A nanobody against a YafQ family toxin

The binder covered a largely hydrophobic surface of a bacterial YafQ family toxin, from a type II toxin-antitoxin system, where the N-terminal strand lies beside neighbouring helices. Every structure and outcome here was computed, with effects on binding predicted from modelled interfaces and never measured.

Target sequence: MNLVYTSQFKKDYKRVRRQGKNDCLLAAVVKRLLSGERLPEQYRDHRLKGCWKGRRECHITANWLLVYCIRGDDLILERTGTHSELFQE

Starting nanobody: EVQLVESGGGLVQPGGSLRLSCAASGVSFSVITTGWFRQAPGKGREFVATHSQIFSSGRTNYADSVKGRFTISRDNAGNSVYLQMNSLRAEDTAVYYCLFSPRFSSSYGERDGYWGQGTQVTVSS

Predicted structure:
């Protein structure tokens, strides 16, 4: 599976790094997604609705989210950050 | 386009050492995996070593036949990968190919990334 970053994900990732978040936790989630299938239930992975339809969301930690989609053989990372950063802007 | 420039192959005596280099240019994708594969005459392409990097998390894998003798390394800034080969044996004789890939996988074929043209390593007395 190919790993793809959107422009917005790159901006979000820079913000996450400036905040001092541990990107090893993000890498662990992404590695599991790249290996093929189901995240453990603790990540609360689910489909998004409305304007986010076709994307999925999971919880890297309780208040740190990853928004992504899978298209063919591509894992596309779209957004990351807190719920307020992604949905209240 | 993507261009891979390999160097470091050659003829060496058993027990000797070689260092292979592969430099990539024109890369527009995130390089998740770099590695080295080899192909002896009449055989299929065989895994030698890979390094995969996802954010700050890295992982190296070696074929059992080269563990302790070969070391893969990567220049994160320069898009280069290296293979230090020590204690070379006749069975290491092969064409060595570098791989640059946007994939994290258990196997890599021709469509799973970009491959070098190959460099010959010959271990002979």
């Amino acid at each position: 599976m190919n790993l793809v970053y959107t422009s917005q994900f790159k901006k979000d990732y820079k913000r996450v790094r400036r905040q001092g978040k541990n990107d090893c936790l993000l890498a662990a989630v992404v590695k599991r997604l790249l290996s093929g299938e189901r995240l453990p239930e603790q990540y609360r992975d689910h489909r998004l609705k409305g304007c986010w339809k076709g994307r999925r969301e999971c919880h890297i930690t309780a208040n740190w989210l990853l928004v992504y989609c899978i298209r063919g053989d591509d894992l596309i990372l779209e957004r990351t950050g807190t719920h307020s950063e992604l949905f209240q802007e | 386009e993507v261009q891979l420039v390999e160097s470091g192959g050659g003829l060496v005596q058993p027990g000797g050492s070689l260092r292979l280099s592969c430099a990539a240019s024109g890369v527009s994708f995130s390089v998740i995996t770099t590695g080295w594969f080899r192909q002896a005459p009449g055989k299929g392409r065989e895994f030698v070593a890979t390094h995969s990097q996802i954010f700050s998390s890295g992982r190296t894998n070696y074929a059992d036949s080269v563990k302790g003798r070969f070391t893969i390394s990567r220049d994160n800034a320069g898009n280069s990968v290296y293979l230090q080969m020590n204690s070379l044996r006749a069975e290491d004789t092969a064409v060595y190919y570098c791989l640059f890939s946007p994939r994290f996988s258990s196997s890599y074929g021709e469509r799973d990334g970009y491959w070098g043209q190959g460099t010959q390593v010959t271990v002979s007395s």

Numbering runs sequentially along each chain, without an antibody scheme. The binder's CDR2 faced the helices, while CDR1 and CDR3 met the strand. The starting design served as the first lead.

Round 1. With S56P and S57T in CDR2, the modelled interface deteriorated sharply. The binder's Ser56 had hydrogen-bonded to target Asp23, while Ser57 only grazed target Ala27. Proline removes the hydroxyl and constrains the backbone, either of which might have mattered, but the variant had no reliable pose and the replacements could not be separated.

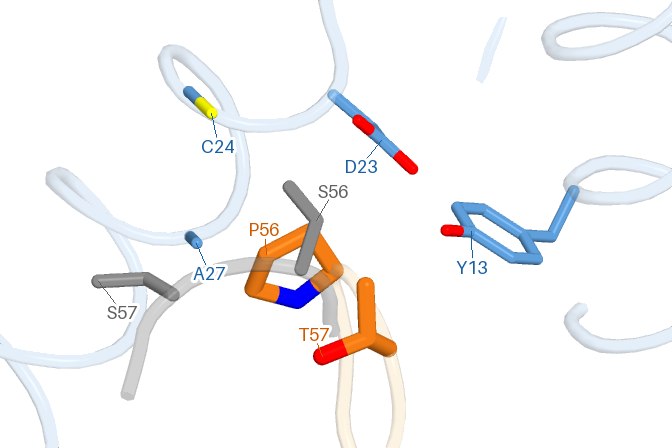
S56P and S57T near target Tyr13, Asp23, Cys24 and Ala27, with old side chains gray, new ones orange and target residues blue. Each close-up shows one of several predicted models, with close polar atoms joined by dashes; the text follows the consensus of the predictions, so the two can differ.

Round 2. I32A in CDR1 and S56N also brought a large deterioration of the modelled interface. The binder's Ile32 had rested against target Leu3. Alanine offers less hydrophobic surface, and asparagine might not reproduce serine's short reach to target Asp23, though the pose was too uncertain to test either idea.

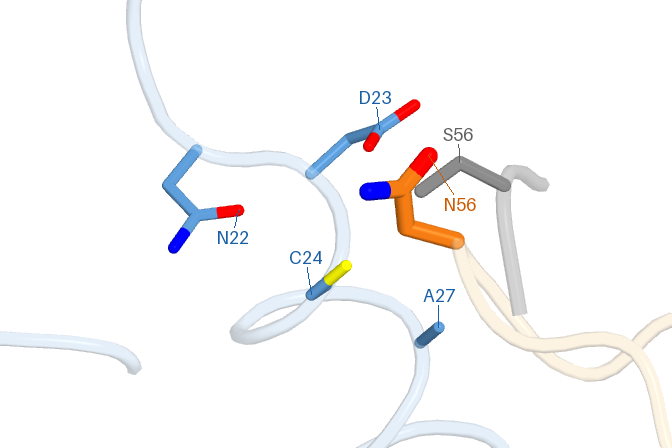
S56N, laid onto the earlier pose, near target Asn22, Asp23, Cys24 and Ala27.

Round 3. The modelled interface deteriorated with R103Y in CDR3. The binder's Arg103 had packed against and hydrogen-bonded to target Asn2, and formed a salt bridge with target Asp73. The tyrosine variant could not be placed confidently; losing a positive charge near that acid was a plausible cause.

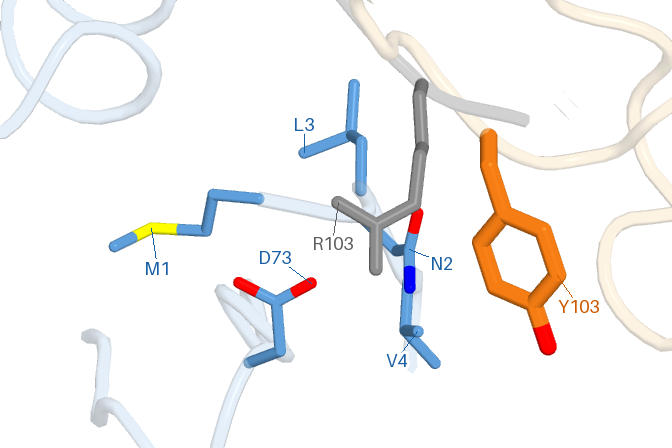
R103Y near target Met1, Asn2, Leu3, Val4 and Asp73.

Round 4. R59K in CDR2 left the modelled interface essentially unchanged. The binder's Arg59 had sat near the similarly charged target Lys31, whereas lysine made no persistent contact. Relieving that proximity apparently mattered little, and arginine stayed.

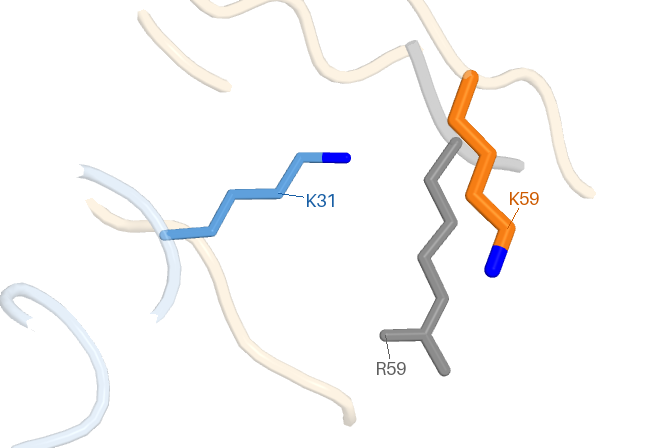
R59K near target Lys31.

Round 5. After F55Y and S56A, the modelled interface deteriorated greatly, leaving no dependable pose. The binder's Phe55 had occupied a patch formed by target Tyr5, Phe9, Tyr13, Leu26, Ala27 and Val30. The pair added a hydroxyl in these hydrophobic surroundings and removed one beside target Asp23; either could have been costly.

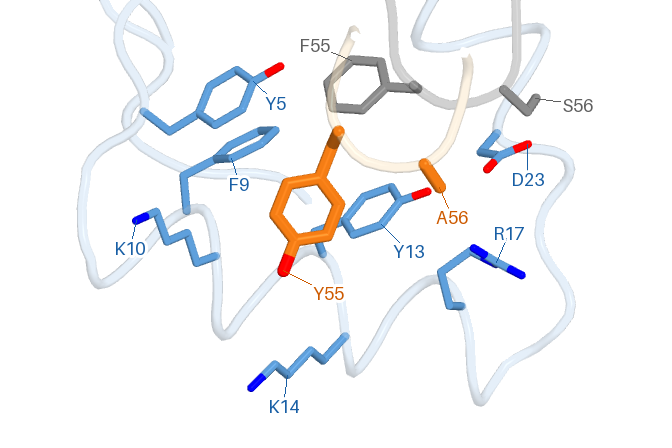
F55Y and S56A near target Tyr5, Phe9, Tyr13 and Asp23.

Round 6. I32E with S56R made the modelled interface deteriorate. Glutamate put a charge where isoleucine had met target Leu3. Arginine could in principle pair with target Asp23, but is far longer than the serine that had bonded there. No trustworthy pose emerged to distinguish the effects.

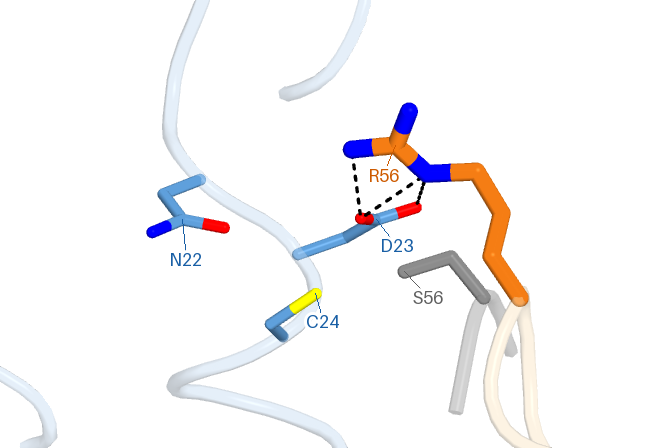
S56R near target Asn22, Asp23 and Cys24.

Round 7. With F55I, the modelled interface improved, and this variant became the current lead. Isoleucine kept the ring's hydrophobic partners and added a backbone hydrogen bond to target Tyr5. The binder's Ile54 traded target Ala27 for Leu34, and its Phe104 gained a backbone bond with target Met1. The smaller, branched side chain may have let the loop seat more closely.

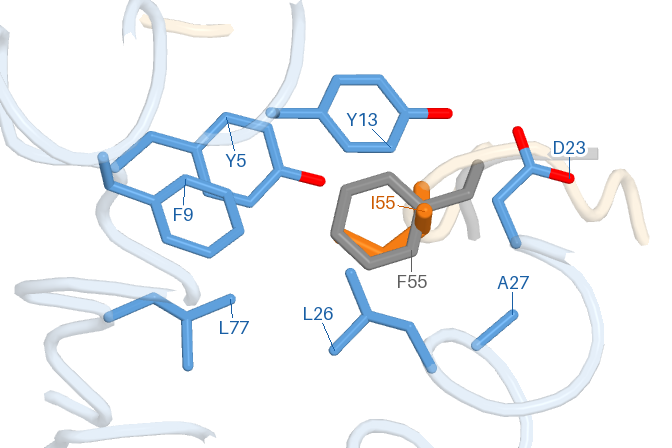
F55I among target Tyr5, Phe9, Tyr13, Leu26 and Ala27.

Round 8. Q53E in CDR2 and F104N in CDR3 caused the modelled interface to deteriorate severely. The binder's Gln53 had only brushed target Tyr5, while Phe104 had packed against target Leu34 besides bonding to Met1. Both the added charge and the lost ring were candidates, and without a reliable pose neither could be singled out.

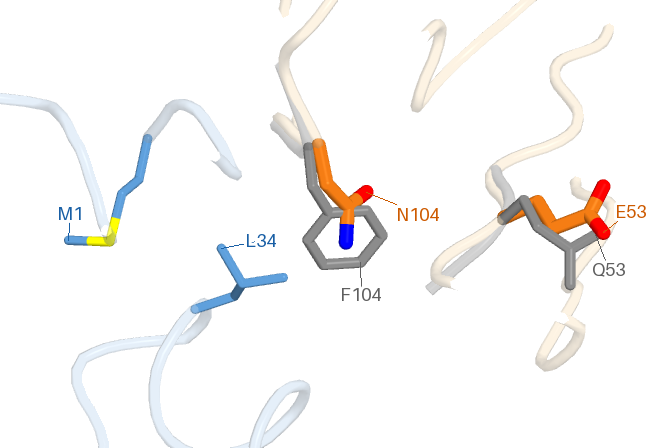
F104N and Q53E, laid onto the earlier pose, with target Met1 and Leu34.

Round 9. The modelled interface deteriorated under I32M and I55L. Methionine still met target Leu3, and leucine kept the backbone bond to target Tyr5 but lost Val30. Hydrogen bonds from the binder's Ser57 to target Lys31 and its Pro102 to target Leu3 also disappeared. Both replacements were hydrophobic, suggesting that shape mattered too.

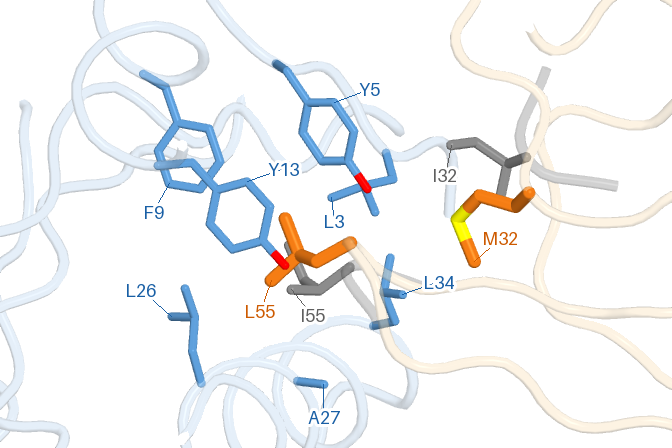
I55L and I32M near target Leu3, Tyr5, Phe9, Tyr13 and Leu26.

Round 10. On its own, S56V produced a large deterioration of the modelled interface, with no convincing pose. Valine cannot make serine's side-chain hydrogen bond to target Asp23 and adds bulk beside the backbone. This isolated replacement suggested that the site needed a small hydrogen-bond donor.

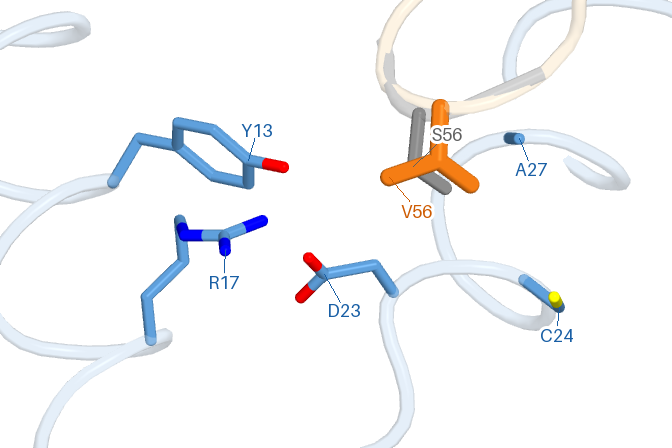
S56V near target Tyr13, Arg17, Asp23, Cys24 and Ala27.

Round 11. Combining Q53I and S56Y, the modelled interface deteriorated steeply. Gln53 had contributed little contact, whereas Ser56 had bonded to target Asp23. Tyrosine carries its hydroxyl beyond a large ring, probably too far out to substitute, although the uncertain pose and the accompanying replacement left this unproven.

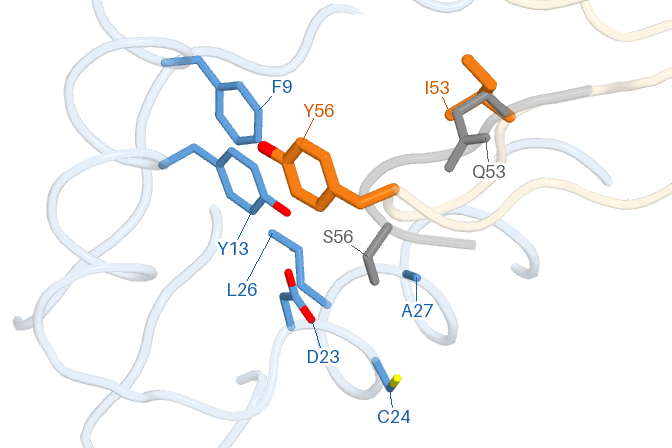
S56Y and Q53I, laid onto the earlier pose, near target Phe9, Tyr13, Asp23, Cys24 and Ala27.

Round 12. R103M led the modelled interface to deteriorate markedly, and the binder's placement became uncertain. Arginine had lain against target Met1 and Asn2 and paired with Asp73. Methionine is long and flexible but neutral, so this result again pointed towards charge.

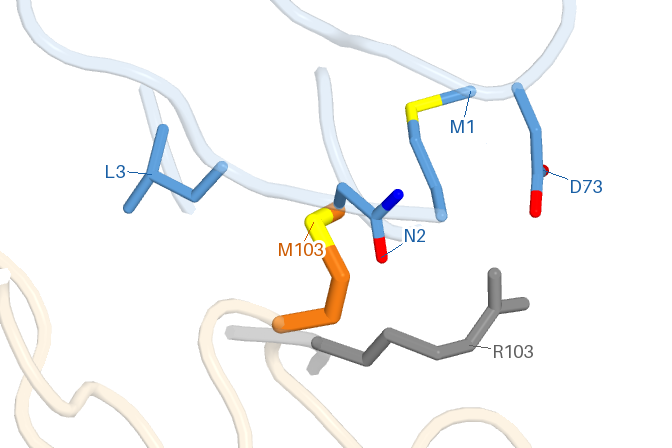
R103M, laid onto the earlier pose, near target Met1, Asn2, Leu3 and Asp73.

Round 13. With S30P in CDR1 and P102W in CDR3, the modelled interface deteriorated. Binder position 30 remained peripheral. Tryptophan packed against and hydrogen-bonded to target Asn2, but lacked Pro102's backbone bond with target Leu3, and the binder's Arg103 lost target Met1. The bulky ring may have disturbed pairing with the strand, though the new proline could also have contributed.

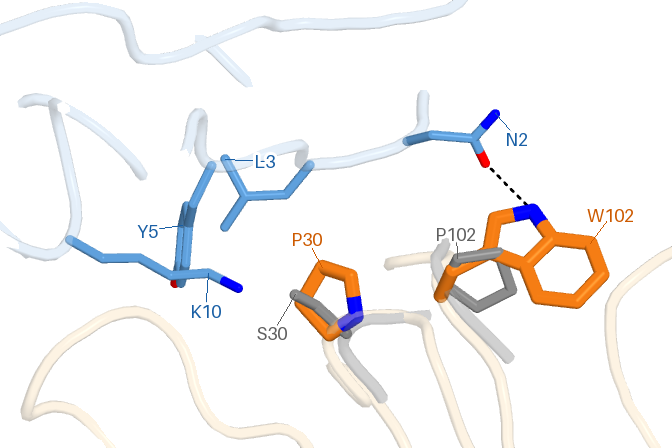
P102W and S30P near target Asn2, Leu3, Tyr5 and Lys10.

Round 14. The modelled interface held about level with F104Q, which was not retained. Glutamine only skimmed target Met1, giving up the backbone bond there and the packing against target Leu34, while the binder's Pro102 gained contact with target Asn2. The ring therefore seemed dispensable, and its loss alone was unlikely to explain round 8.

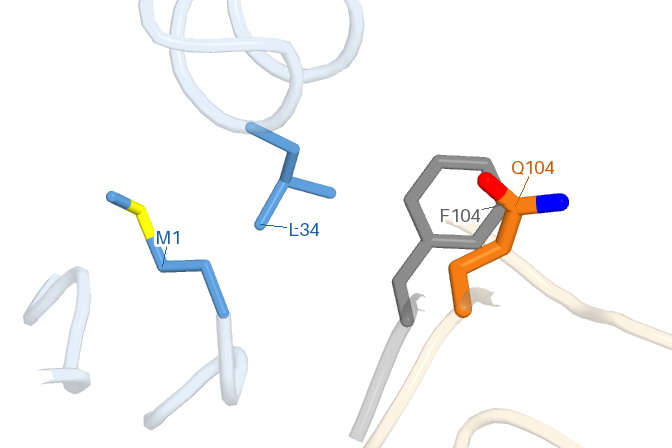
F104Q near target Met1 and Leu34.

Round 15. Following S30A and I54Y, the modelled interface deteriorated and the binder adopted a different pose. Its Ile54 had packed against target Val30, Lys31 and Leu34. Tyrosine instead met target Tyr5, while the binder's Ala30 moved over to target Ala27, Val30 and Lys31. The larger ring may have fitted the original site poorly, but it was not tried alone.

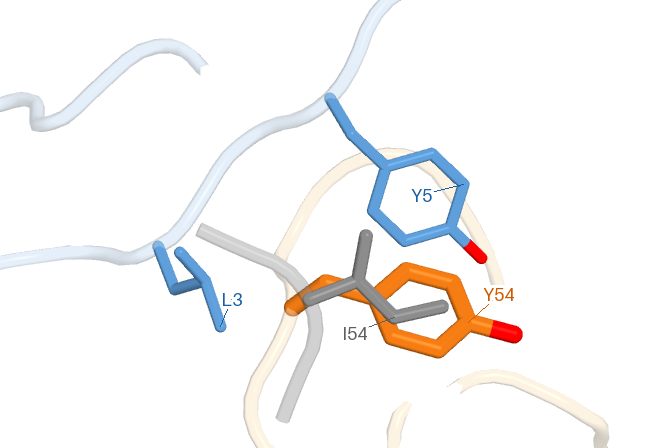
I54Y near target Leu3 and Tyr5, with the old binder laid onto the new pose.

Round 16. P102S and R103K together improved the modelled interface, and both entered the current lead. Serine preserved the backbone bond with target Leu3 and added a hydrogen bond to target Asn2. Lysine stayed positive but made only faint contact with target Met1, Asn2 and Asp73. The salt bridge was thus not essential in this setting, though neither replacement could be credited individually.

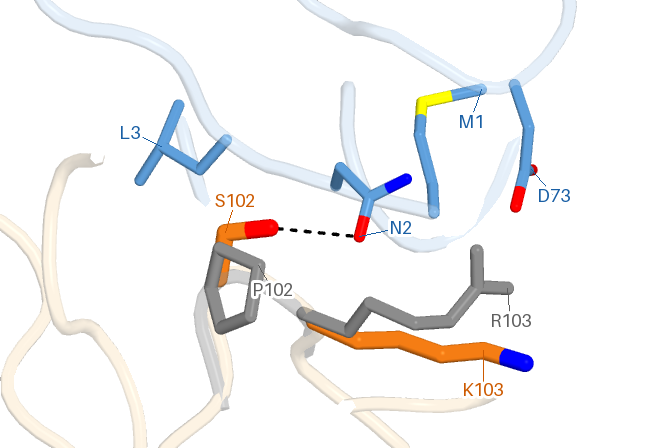
R103K and P102S near target Met1, Asn2, Leu3 and Asp73.

Round 17. On the reversion I55F, the modelled interface deteriorated. Phenylalanine covered the same hydrophobic patch and also reached target Asp23, but the backbone bond to target Tyr5 vanished and the binder's Ile54 slipped from target Leu34 back to Ala27. This mirrored round 7, suggesting that loop seating outweighed extra side-chain surface.

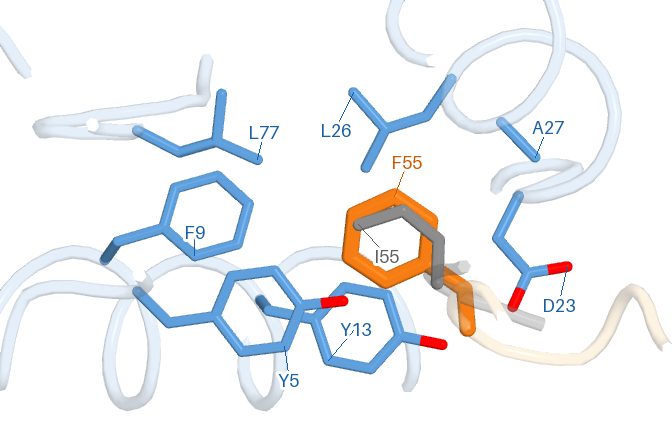
I55F among target Tyr5, Phe9, Tyr13, Asp23, Leu26 and Ala27.

Round 18. With S57Y in CDR2 and S105G in CDR3, the modelled interface improved, and both were carried forward. Tyrosine exchanged serine's hydrogen bond to target Lys31 for packing, which suits lysine's long hydrocarbon stem. The binder's Ser56 gained a bond to the backbone of target Asp23 and its Lys103 a backbone bond to target Asn2, while Ile55 lost target Val30. Position 105 made no lasting contact before or after, but glycine might have helped through loop flexibility, so the credit remained undivided.

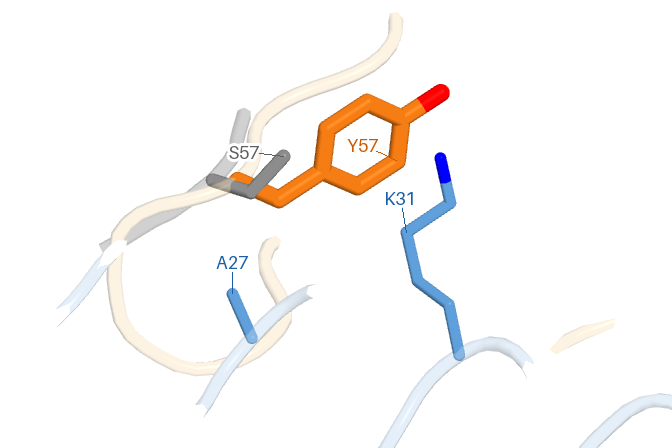
S57Y near target Ala27 and Lys31.

The best design overall came from round 18 and carried F55I, S57Y, P102S, R103K and S105G. Its modelled interface was greatly improved over the start, although the prediction was only moderately confident.

Final nanobody: EVQLVESGGGLVQPGGSLRLSCAASGVSFSVITTGWFRQAPGKGREFVATHSQIISYGRTNYADSVKGRFTISRDNAGNSVYLQMNSLRAEDTAVYYCLFSSKFGSSYGERDGYWGQGTQVTVSS

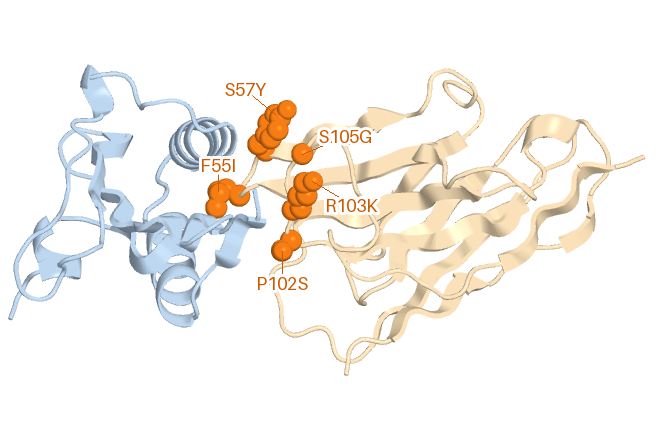
The final complex, with the target pale blue, the binder pale orange and side chains that differ from the start as orange spheres.

Against the target's helices, the predictions favored isoleucine at binder position 55, filling the patch around target Tyr5, Phe9, Tyr13, Leu26 and Ala27 while its backbone bonded to Tyr5. Beside it, they favored keeping Ile54 against target Val30, Lys31 and Leu34, and above all the small hydroxyl of Ser56 at target Asp23. Tyr57 against target Lys31 was supported as part of a pair.

Along the strand, they favored Ile32 against target Leu3, a small polar residue at binder position 102 that reached target Asn2 while preserving the backbone bond with Leu3, and a positive side chain at 103. Binder positions 59 and 104 each tolerated a replacement tried alone. The predictions argued against aromatic rings at 55, neutral residues at 103 and replacing Ser56, and, less certainly, against bulky rings at 54 or 102.